A glutamate on the face of a helix, with arginines on either side of it, lay at the centre of the site on this MarR family transcriptional regulator from Actinomycetes. The binder was an antibody Fv, examined as a ranked series of variants. Every structure and every effect on binding described here was predicted by computation, and none was measured.

Target sequence: MKDVVDTSALIGYRLKRAQISLRSRMDEGLRPLGLTSPQYACLELIQRRPGASSAELARAAFVTRQTMSTLLKGLVARGLVERSERACAGRAMPTGLTAEGGDLLRRASAVVREVESRMISRLSDTQVEALGEALSRCAEALSAD

Starting antibody: VH: QVQLQESGPGLVKPSETLSLTCTVSGFSVTGHNWHWVRQAPGKGLEWLGVIFQNAYTLYNTPFTSRLTISVDTSKNQFSLKLSSVTAADTAVYYCARMKKMVLDHWGQGTLVTVSS VL: EIVLTQSPDFQSVTPKEKVTITCRASQSVDFLLHWYQQKPDQSPKLLIKHADELDSGIPSRFSGSGSGTDFTLTINSLEAEDAATYYCQQSFLFPYTFGQGTKLEIK

Modelled complex:
Amino acid sequence: MKDVVDTSALIGYRLKRAQISLRSRMDEGLRPLGLTSPQYACLELIQRRPGASSAELARAAFVTRQTMSTLLKGLVARGLVERSERACAGRAMPTGLTAEGGDLLRRASAVVREVESRMISRLSDTQVEALGEALSRCAEALSAD
Amino acid sequence: QVQLQESGPGLVKPSETLSLTCTVSGFSVTGHNWHWVRQAPGKGLEWLGVIFQNAYTLYNTPFTSRLTISVDTSKNQFSLKLSSVTAADTAVYYCARMKKMVLDHWGQGTLVTVSS
Amino acid sequence: EIVLTQSPDFQSVTPKEKVTITCRASQSVDFLLHWYQQKPDQSPKLLIKHADELDSGIPSRFSGSGSGTDFTLTINSLEAEDAATYYCQQSFLFPYTFGQGTKLEIK
Repeated sequence: MKDVVDTSALIGYRLKRAQISLRSRMDEGLRPLGLTSPQYACLELIQRRPGASSAELARAAFVTRQTMSTLLKGLVARGLVERSERACAGRAMPTGLTAEGGDLLRRASAVVREVESRMISRLSDTQVEALGEALSRCAEALSAD
Repeated sequence: QVQLQESGPGLVKPSETLSLTCTVSGFSVTGHNWHWVRQAPGKGLEWLGVIFQNAYTLYNTPFTSRLTISVDTSKNQFSLKLSSVTAADTAVYYCARMKKMVLDHWGQGTLVTVSS
Repeated sequence: EIVLTQSPDFQSVTPKEKVTITCRASQSVDFLLHWYQQKPDQSPKLLIKHADELDSGIPSRFSGSGSGTDFTLTINSLEAEDAATYYCQQSFLFPYTFGQGTKLEIK
């Protein structure tokens, strides 16, 4: 009991609480679009990395290849993602957004931006900048070599 | 230092399209969400719609079939088109910026009258 | 759609007196309730954001309070320049909506 400190004061605990709330609001906003937060993240990642393989996407998303394969299968089945036609370049089948996937991602990105705006709405511009920098520094300090 | 200025014809005939442009100065039109709000003479404020930073749009329910909001980044402008207008569309039209969930900057407003 | 109902619709007020305007939301809007002032022939001007935060440059005689469904705008010592129409507005759920307005006049 004596070693049980007020975890509400720990930065790591505060970060965890904020992340849980952010995830909850994102899930609520994405649900009418038929998307989960992992599916949104996957679509967004595919847009940023056109032509990336499923292995490359899994590394970028910090998930297992099996997890990414499952996400992609679901998105392909919904007609949101497609594998590019093989070209003479000899690449693995690259992953890309369909027109429908791009449109849904634009809608989902608007939702995500609303959630972001709500999360920071009570912060000054200076506080937002400082928060972003601090989070980056914390992530760097914990990075494995 | 941010300024928004609406411009466009002040008179539009019934059944035609009302077209307005909001010119943004003091910073880029990119990176923000842009709203249109109107006010019929002697009435309250009515939110019309938004264009998001990524060009996605949402419109208030009565306007979903008639309203188009677009952005022209090369001119630092965004625009409103409202088709099939009637006298009920006579109003002062305002453009506005949303930041941190608040409409913090408003244009001066421009009156559009729908009349034969 | 979230309906915002202001009270009163109109009030005639003596200078230096305290004025209270209320806004009731048909469902919770958390803290995403904002107040605007509109003088005749002018565009709306932001006064209070996020229920209780004074916008930059707004006199300290203005204050906001409330959360959820019940919100209040207070002017602690009315000045002649405060004669205007006041609107509450929510940004919690699309479509965004405004209250019907409260017109203040000076006696």

Antibody residues are marked heavy or light and numbered sequentially along each chain, and residues without a chain name belong to the target.

In the starting model, the central glutamate, E114, accepted a hydrogen bond from light Y96 and touched light F94 and heavy F52. On one side, heavy CDR-H2 covered the helix from R106 to R113. On the other, heavy CDR-H3 reached from S117 to D125, while the light chain met R118, S121 and R122. Each mutant was built on and compared with the parent sequence, meaning the best design up to that point.

Heavy G31S/H32Y, in CDR-H1, was predicted to be helpful. Neither position made a lasting contact with the target before or after, and light H50 lost its hydrogen bond to the S121 backbone, so the contacts did not explain the gain. An effect on loop shape was possible, though neither mutation was tested alone. Both entered the parent sequence.

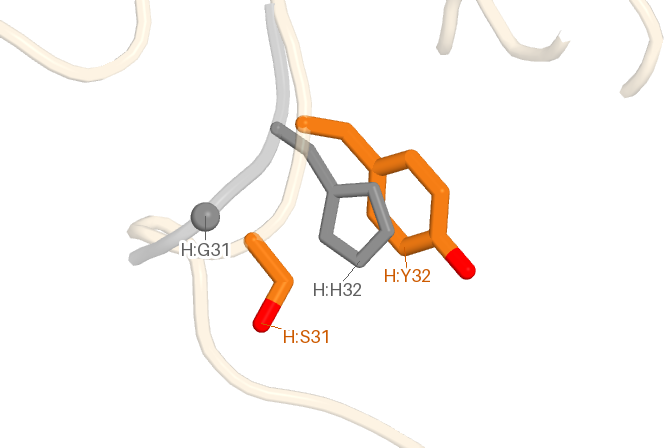
Heavy G31S/H32Y, with old side chains in gray and new ones in orange; target residues, blue in the close-ups, were too distant to draw here. These views use one predicted model apiece and draw its polar contacts as dashes; only those that persist from model to model count as bonds in the text.

Heavy F52W/M101D was predicted to bind far worse. In the parent sequence, heavy F52 rested on A110, and heavy M101 lay along E114, S117, R118 and S121. The mutant could not be placed reliably on the target. A bulkier ring may have crowded the helix, or the aspartate may have been repelled by E114, but the two effects could not be separated.

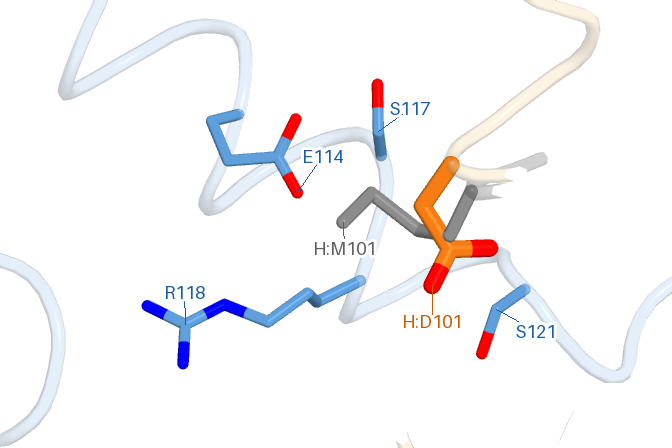
Heavy M101D, shown with target E114, S117, R118 and S121.

With heavy M101W alone, predicted binding was greatly reduced. Again no dependable binding arrangement emerged. Methionine is slender and flexible enough to follow the helix surface between S117, R118 and S121, and a broad, rigid indole probably could not fit the same space.

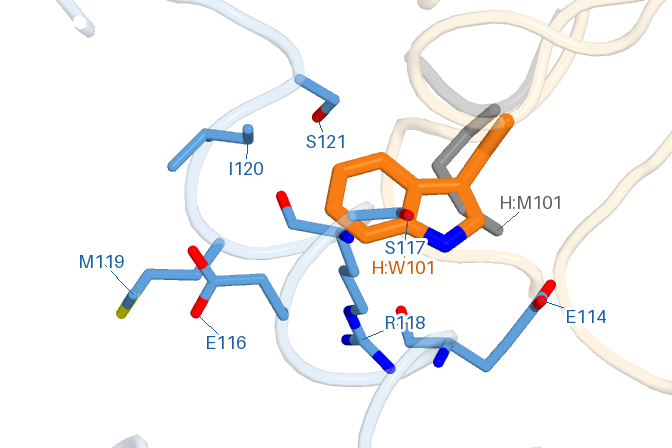
Heavy M101W laid onto the parent sequence's pose, with target E114 and E116 through S121.

The modelled interface deteriorated sharply with heavy N33Y/K99D. Heavy N33 had only grazed E114, whereas the tyrosine leaned on R113 and hydrogen bonded to its backbone and to S117. Heavy K99, however, had formed a salt bridge with D125, and the aspartate put a second negative charge there. That repulsion plausibly outweighed the new contacts, although the tyrosine could have carried its own cost.

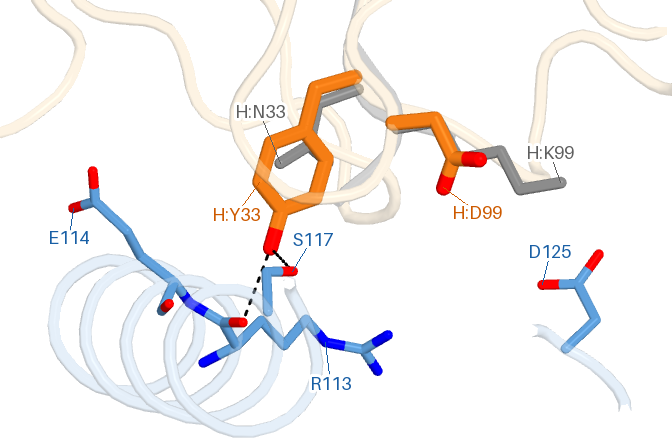
Heavy N33Y/K99D, with target R113, E114, S117 and D125.

Light Y96F, in CDR-L3, was predicted to be very harmful. The mutation removed only the hydroxyl that had bonded to E114, yet the complex could no longer be modelled with confidence. A carboxylate partly shielded from water needs polar partners, and the hydroxyl may have been an essential one in this parent sequence.

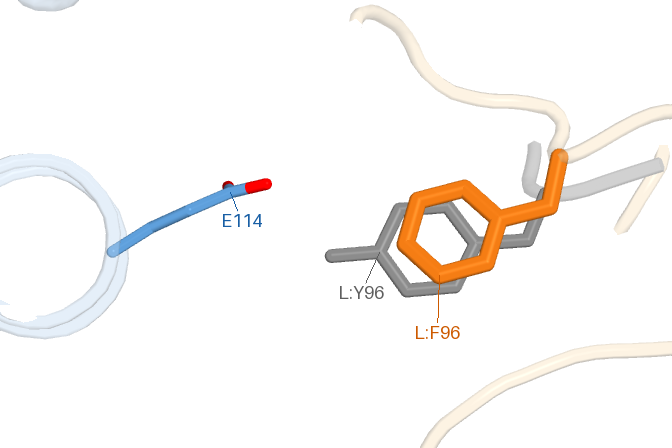
Light Y96F beside target E114.

Light F94Y improved predicted binding and was carried forward. The ring stayed against E114, and its new hydroxyl added a hydrogen bond to that residue. Light H50 also recovered its bond to the S121 backbone. The likely benefit was that the glutamate gained a donor without losing its aromatic cover.

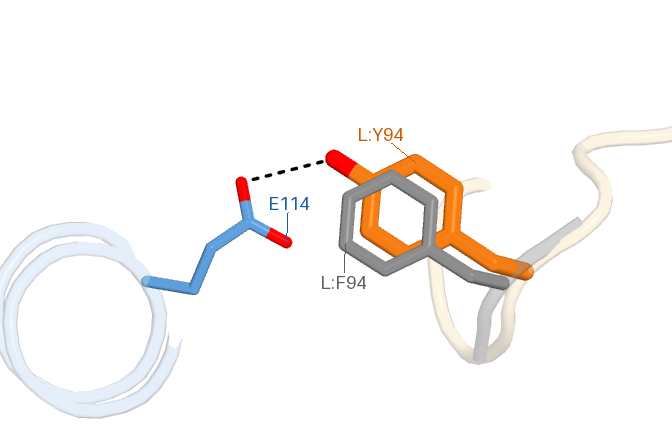
Light F94Y beside target E114.

The light F92E mutant was predicted to bind better, and it became the parent sequence. Phenylalanine had lain against R118, whereas glutamate formed a salt bridge with it. Across the interface, heavy Q53 regained a hydrogen bond to R113 seen in the starting model. The charged tip of R118 appeared to suit a polar partner better than a hydrophobic ring at this position.

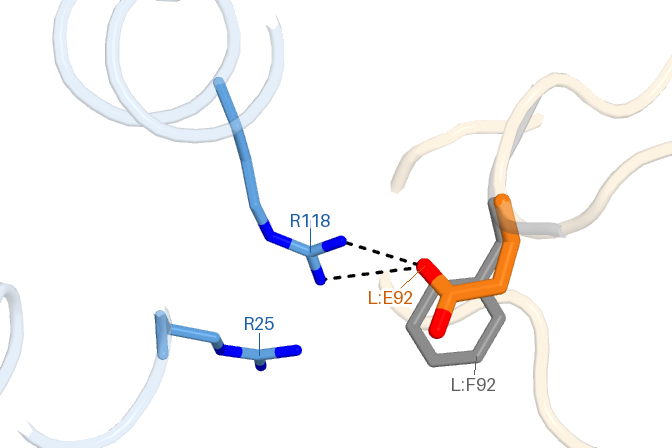
Light F92E, with target R25 and R118.

Light F31M, in CDR-L1, reduced predicted binding. The phenylalanine had rested against R122, in the loop following the helix, and methionine only brushed it. A flat ring offers arginine a broad surface, which a thin, flexible chain probably could not replace.

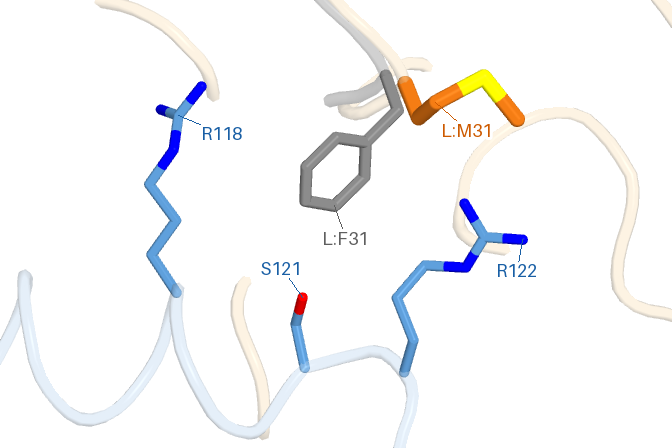
Light F31M, with target R118, S121 and R122.

Heavy M98A/K99Y left predicted binding about unchanged and was not retained. Heavy position 98 had no persistent contact in either form. At heavy position 99, the salt bridge to D125 gave way to a tyrosine that touched and hydrogen bonded to the aspartate. Elsewhere, heavy N33 gained a hydrogen bond to E114 and light D52 a salt bridge to R122, while heavy Y56 lost contact with R106. In this combination, a neutral donor seemed an adequate partner for D125.

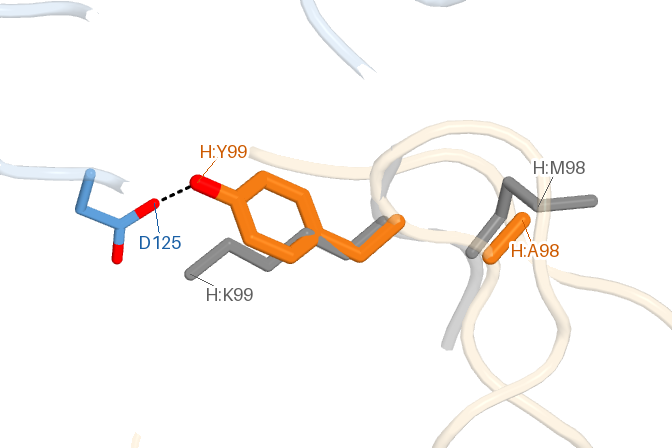
Heavy M98A/K99Y, with target D125.

Heavy W34L was predicted to be harmless but brought no gain, so the parent sequence stood. Neither tryptophan nor leucine engaged the target consistently, which fitted the neutral result. The hydrogen bond from light Y96 to E114, by then absent from the model of the parent sequence, reappeared without evident benefit.

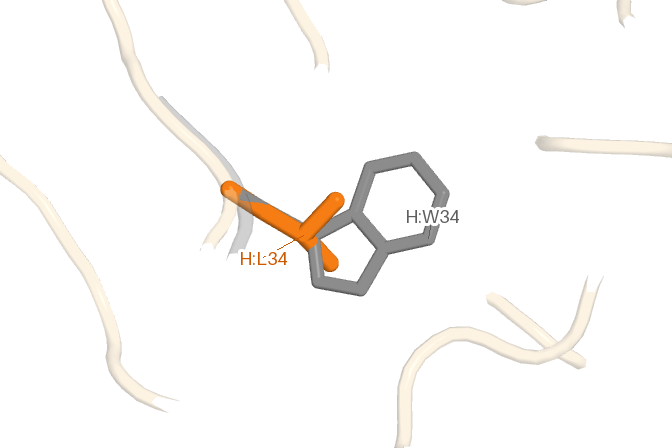
Heavy W34L, with no target residue near enough to draw.

With light Y94R, the modelled interface deteriorated. Arginine made a salt bridge to E114, and light Y96 bonded to the glutamate as well, but the tyrosine's ring contact and hydrogen bond were gone. Opposite charge was apparently worth less here than a ring bearing a donor, perhaps because arginine is more flexible and harder to strip of water.

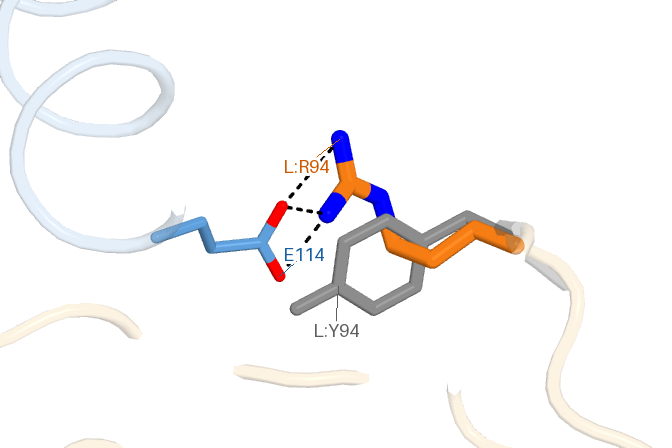
Light Y94R beside target E114.

Predicted binding was essentially unchanged by light E92N. The salt bridge to R118 became a hydrogen bond, and light Y96 again bonded to E114. Since asparagine matched glutamate, which had outranked phenylalanine, polar contact seemed to matter more than a full negative charge. The parent sequence kept its glutamate.

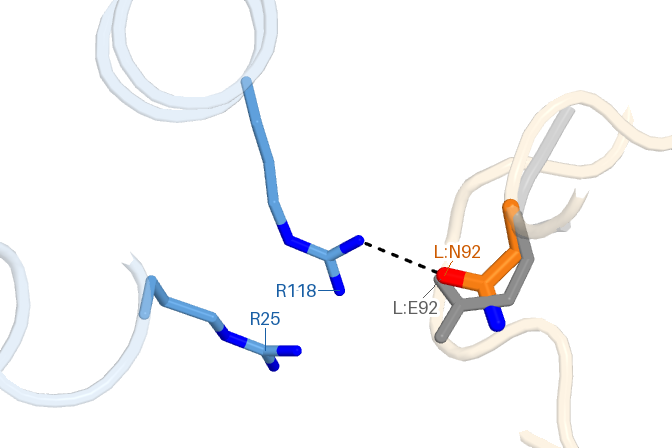
Light E92N, with target R25 and R118.

Light D30Q/F31N was predicted to bind worse. The glutamine hydrogen bonded to R25 in place of the aspartate's salt bridge with R118, and the asparagine scarcely reached R122. That arginine gained contact with light H50 and salt bridges with light D52 and light E53, which evidently did not compensate. The lost charge, the lost ring or both could have been responsible.

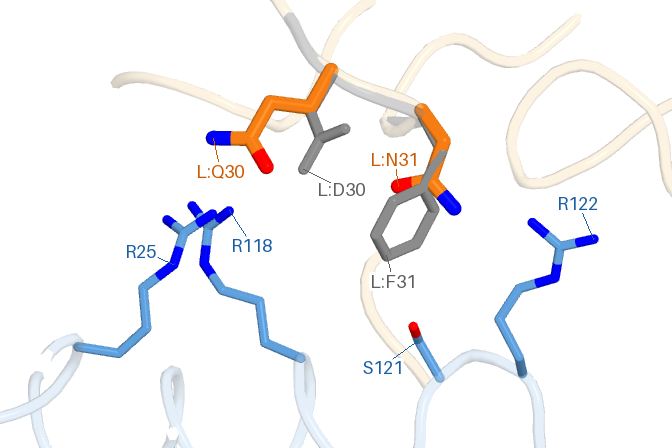
Light D30Q/F31N, with target R25, R118, S121 and R122.

Light F31I was predicted to be strongly harmful. Isoleucine still lay against R122 and the bond from light Y96 to E114 returned, so the contacts did not account for so large a loss. Taken with the methionine and asparagine mutants, the result suggested that this position needed an aromatic face and that hydrophobicity alone was insufficient.

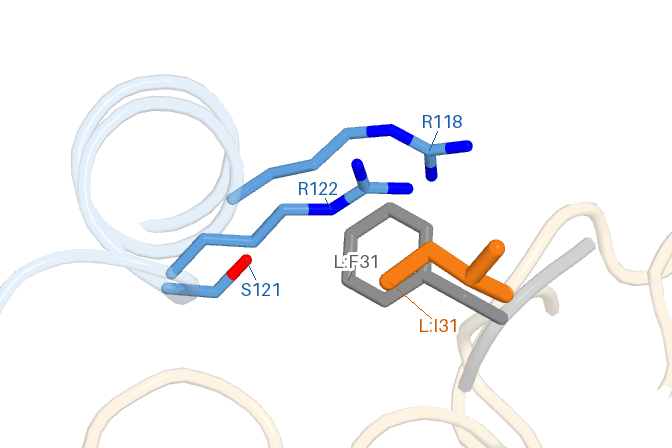
Light F31I, with target R118, S121 and R122.

The light Y94H mutant was predicted to bind about as well as the parent sequence. Like tyrosine, histidine both sat against E114 and hydrogen bonded to it, and light Y96 added its own bond. The two rings able to donate a hydrogen bond thus fared best here, plausibly because phenylalanine lacked the donor and arginine the ring. Tyrosine stayed in place.

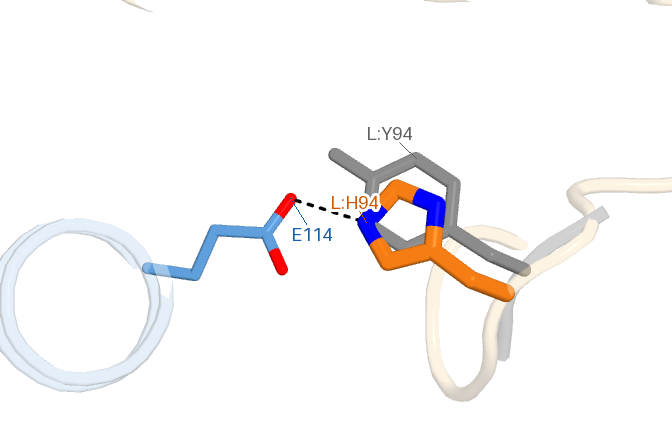
Light Y94H beside target E114.

Heavy Y56R, in CDR-H2, greatly reduced predicted binding. The tyrosine had spread across R106, R107 and A110. The arginine found no stable partner, and the antibody settled on the target in a different orientation. Losing the ring while bringing a positive charge toward two target arginines probably dislodged this end of the interface.

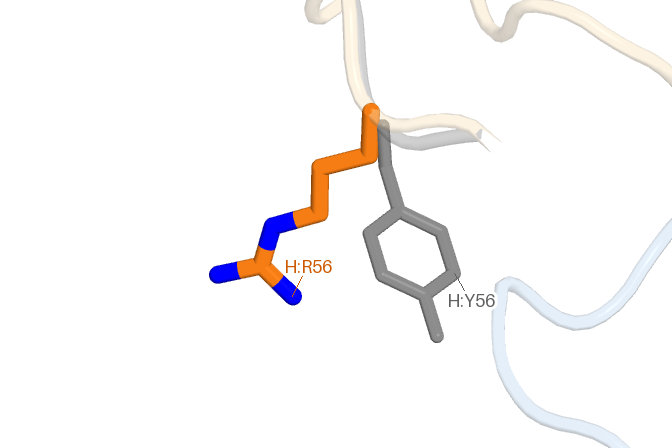
Heavy Y56R, with the old binder laid onto the new pose and no target residue near enough to draw.

The modelled interface deteriorated severely with heavy F52I. Isoleucine kept the contacts with A110 and E114, and heavy N33 gained a hydrogen bond to E114. However, the bond from heavy Q53 to R113 became a simple contact, and heavy N54 lost its bond to the R106 backbone. The phenylalanine may have held CDR-H2 at the spacing those neighbours needed.

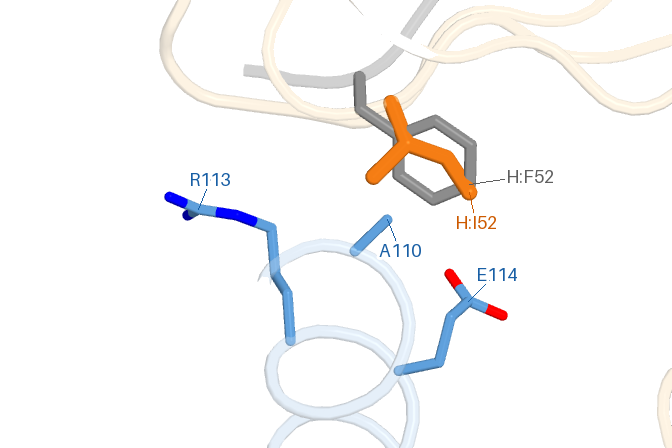
Heavy F52I, with target A110, R113 and E114.

The best design overall was the parent sequence carrying heavy G31S/H32Y and light F92E/F94Y. It was predicted to bind far better than the starting antibody, and its interface was modelled with confidence.

Final antibody: VH: QVQLQESGPGLVKPSETLSLTCTVSGFSVTSYNWHWVRQAPGKGLEWLGVIFQNAYTLYNTPFTSRLTISVDTSKNQFSLKLSSVTAADTAVYYCARMKKMVLDHWGQGTLVTVSS VL: EIVLTQSPDFQSVTPKEKVTITCRASQSVDFLLHWYQQKPDQSPKLLIKHADELDSGIPSRFSGSGSGTDFTLTINSLEAEDAATYYCQQSELYPYTFGQGTKLEIK

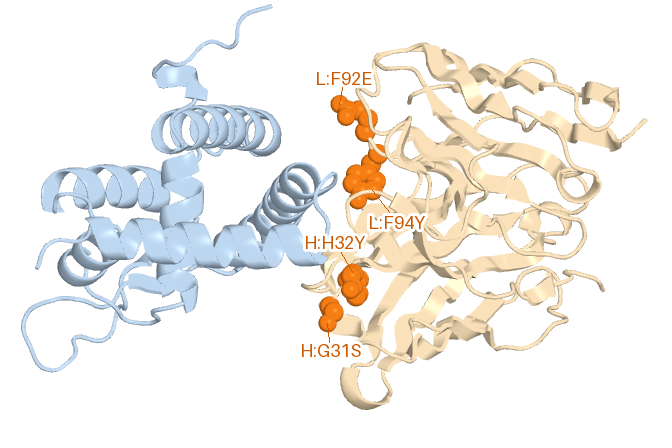
The whole final complex, with the target in pale blue, the binder in pale orange and the side chains of heavy G31S/H32Y and light F92E/F94Y as orange spheres.

At the centre of this site, the predictions favored surrounding E114 with rings that donate hydrogen bonds: tyrosine or histidine at light 94, and tyrosine at light 96, although the latter's bond came and went between models. For R118 they favored glutamate or asparagine at light 92, alongside the salt bridge from light D30. D125 paired with heavy K99 and heavy K100, and tyrosine was tolerated at heavy 99 together with heavy M98A. Heavy S31 and heavy Y32 were preferred as a pair, despite making no steady contact.

The nonpolar contacts appeared to depend closely on shape. The models preferred phenylalanine at light 31 against R122, tyrosine at heavy 56 across R106, R107 and A110, phenylalanine at heavy 52 over A110 and E114, and methionine at heavy 101 along S117, R118 and S121. They argued against aliphatic replacements for either phenylalanine, tryptophan at heavy 101, and arginine at heavy 56 or light 94. Aspartate at heavy 99 or heavy 101 also looked worth avoiding, though that evidence came only from double mutants.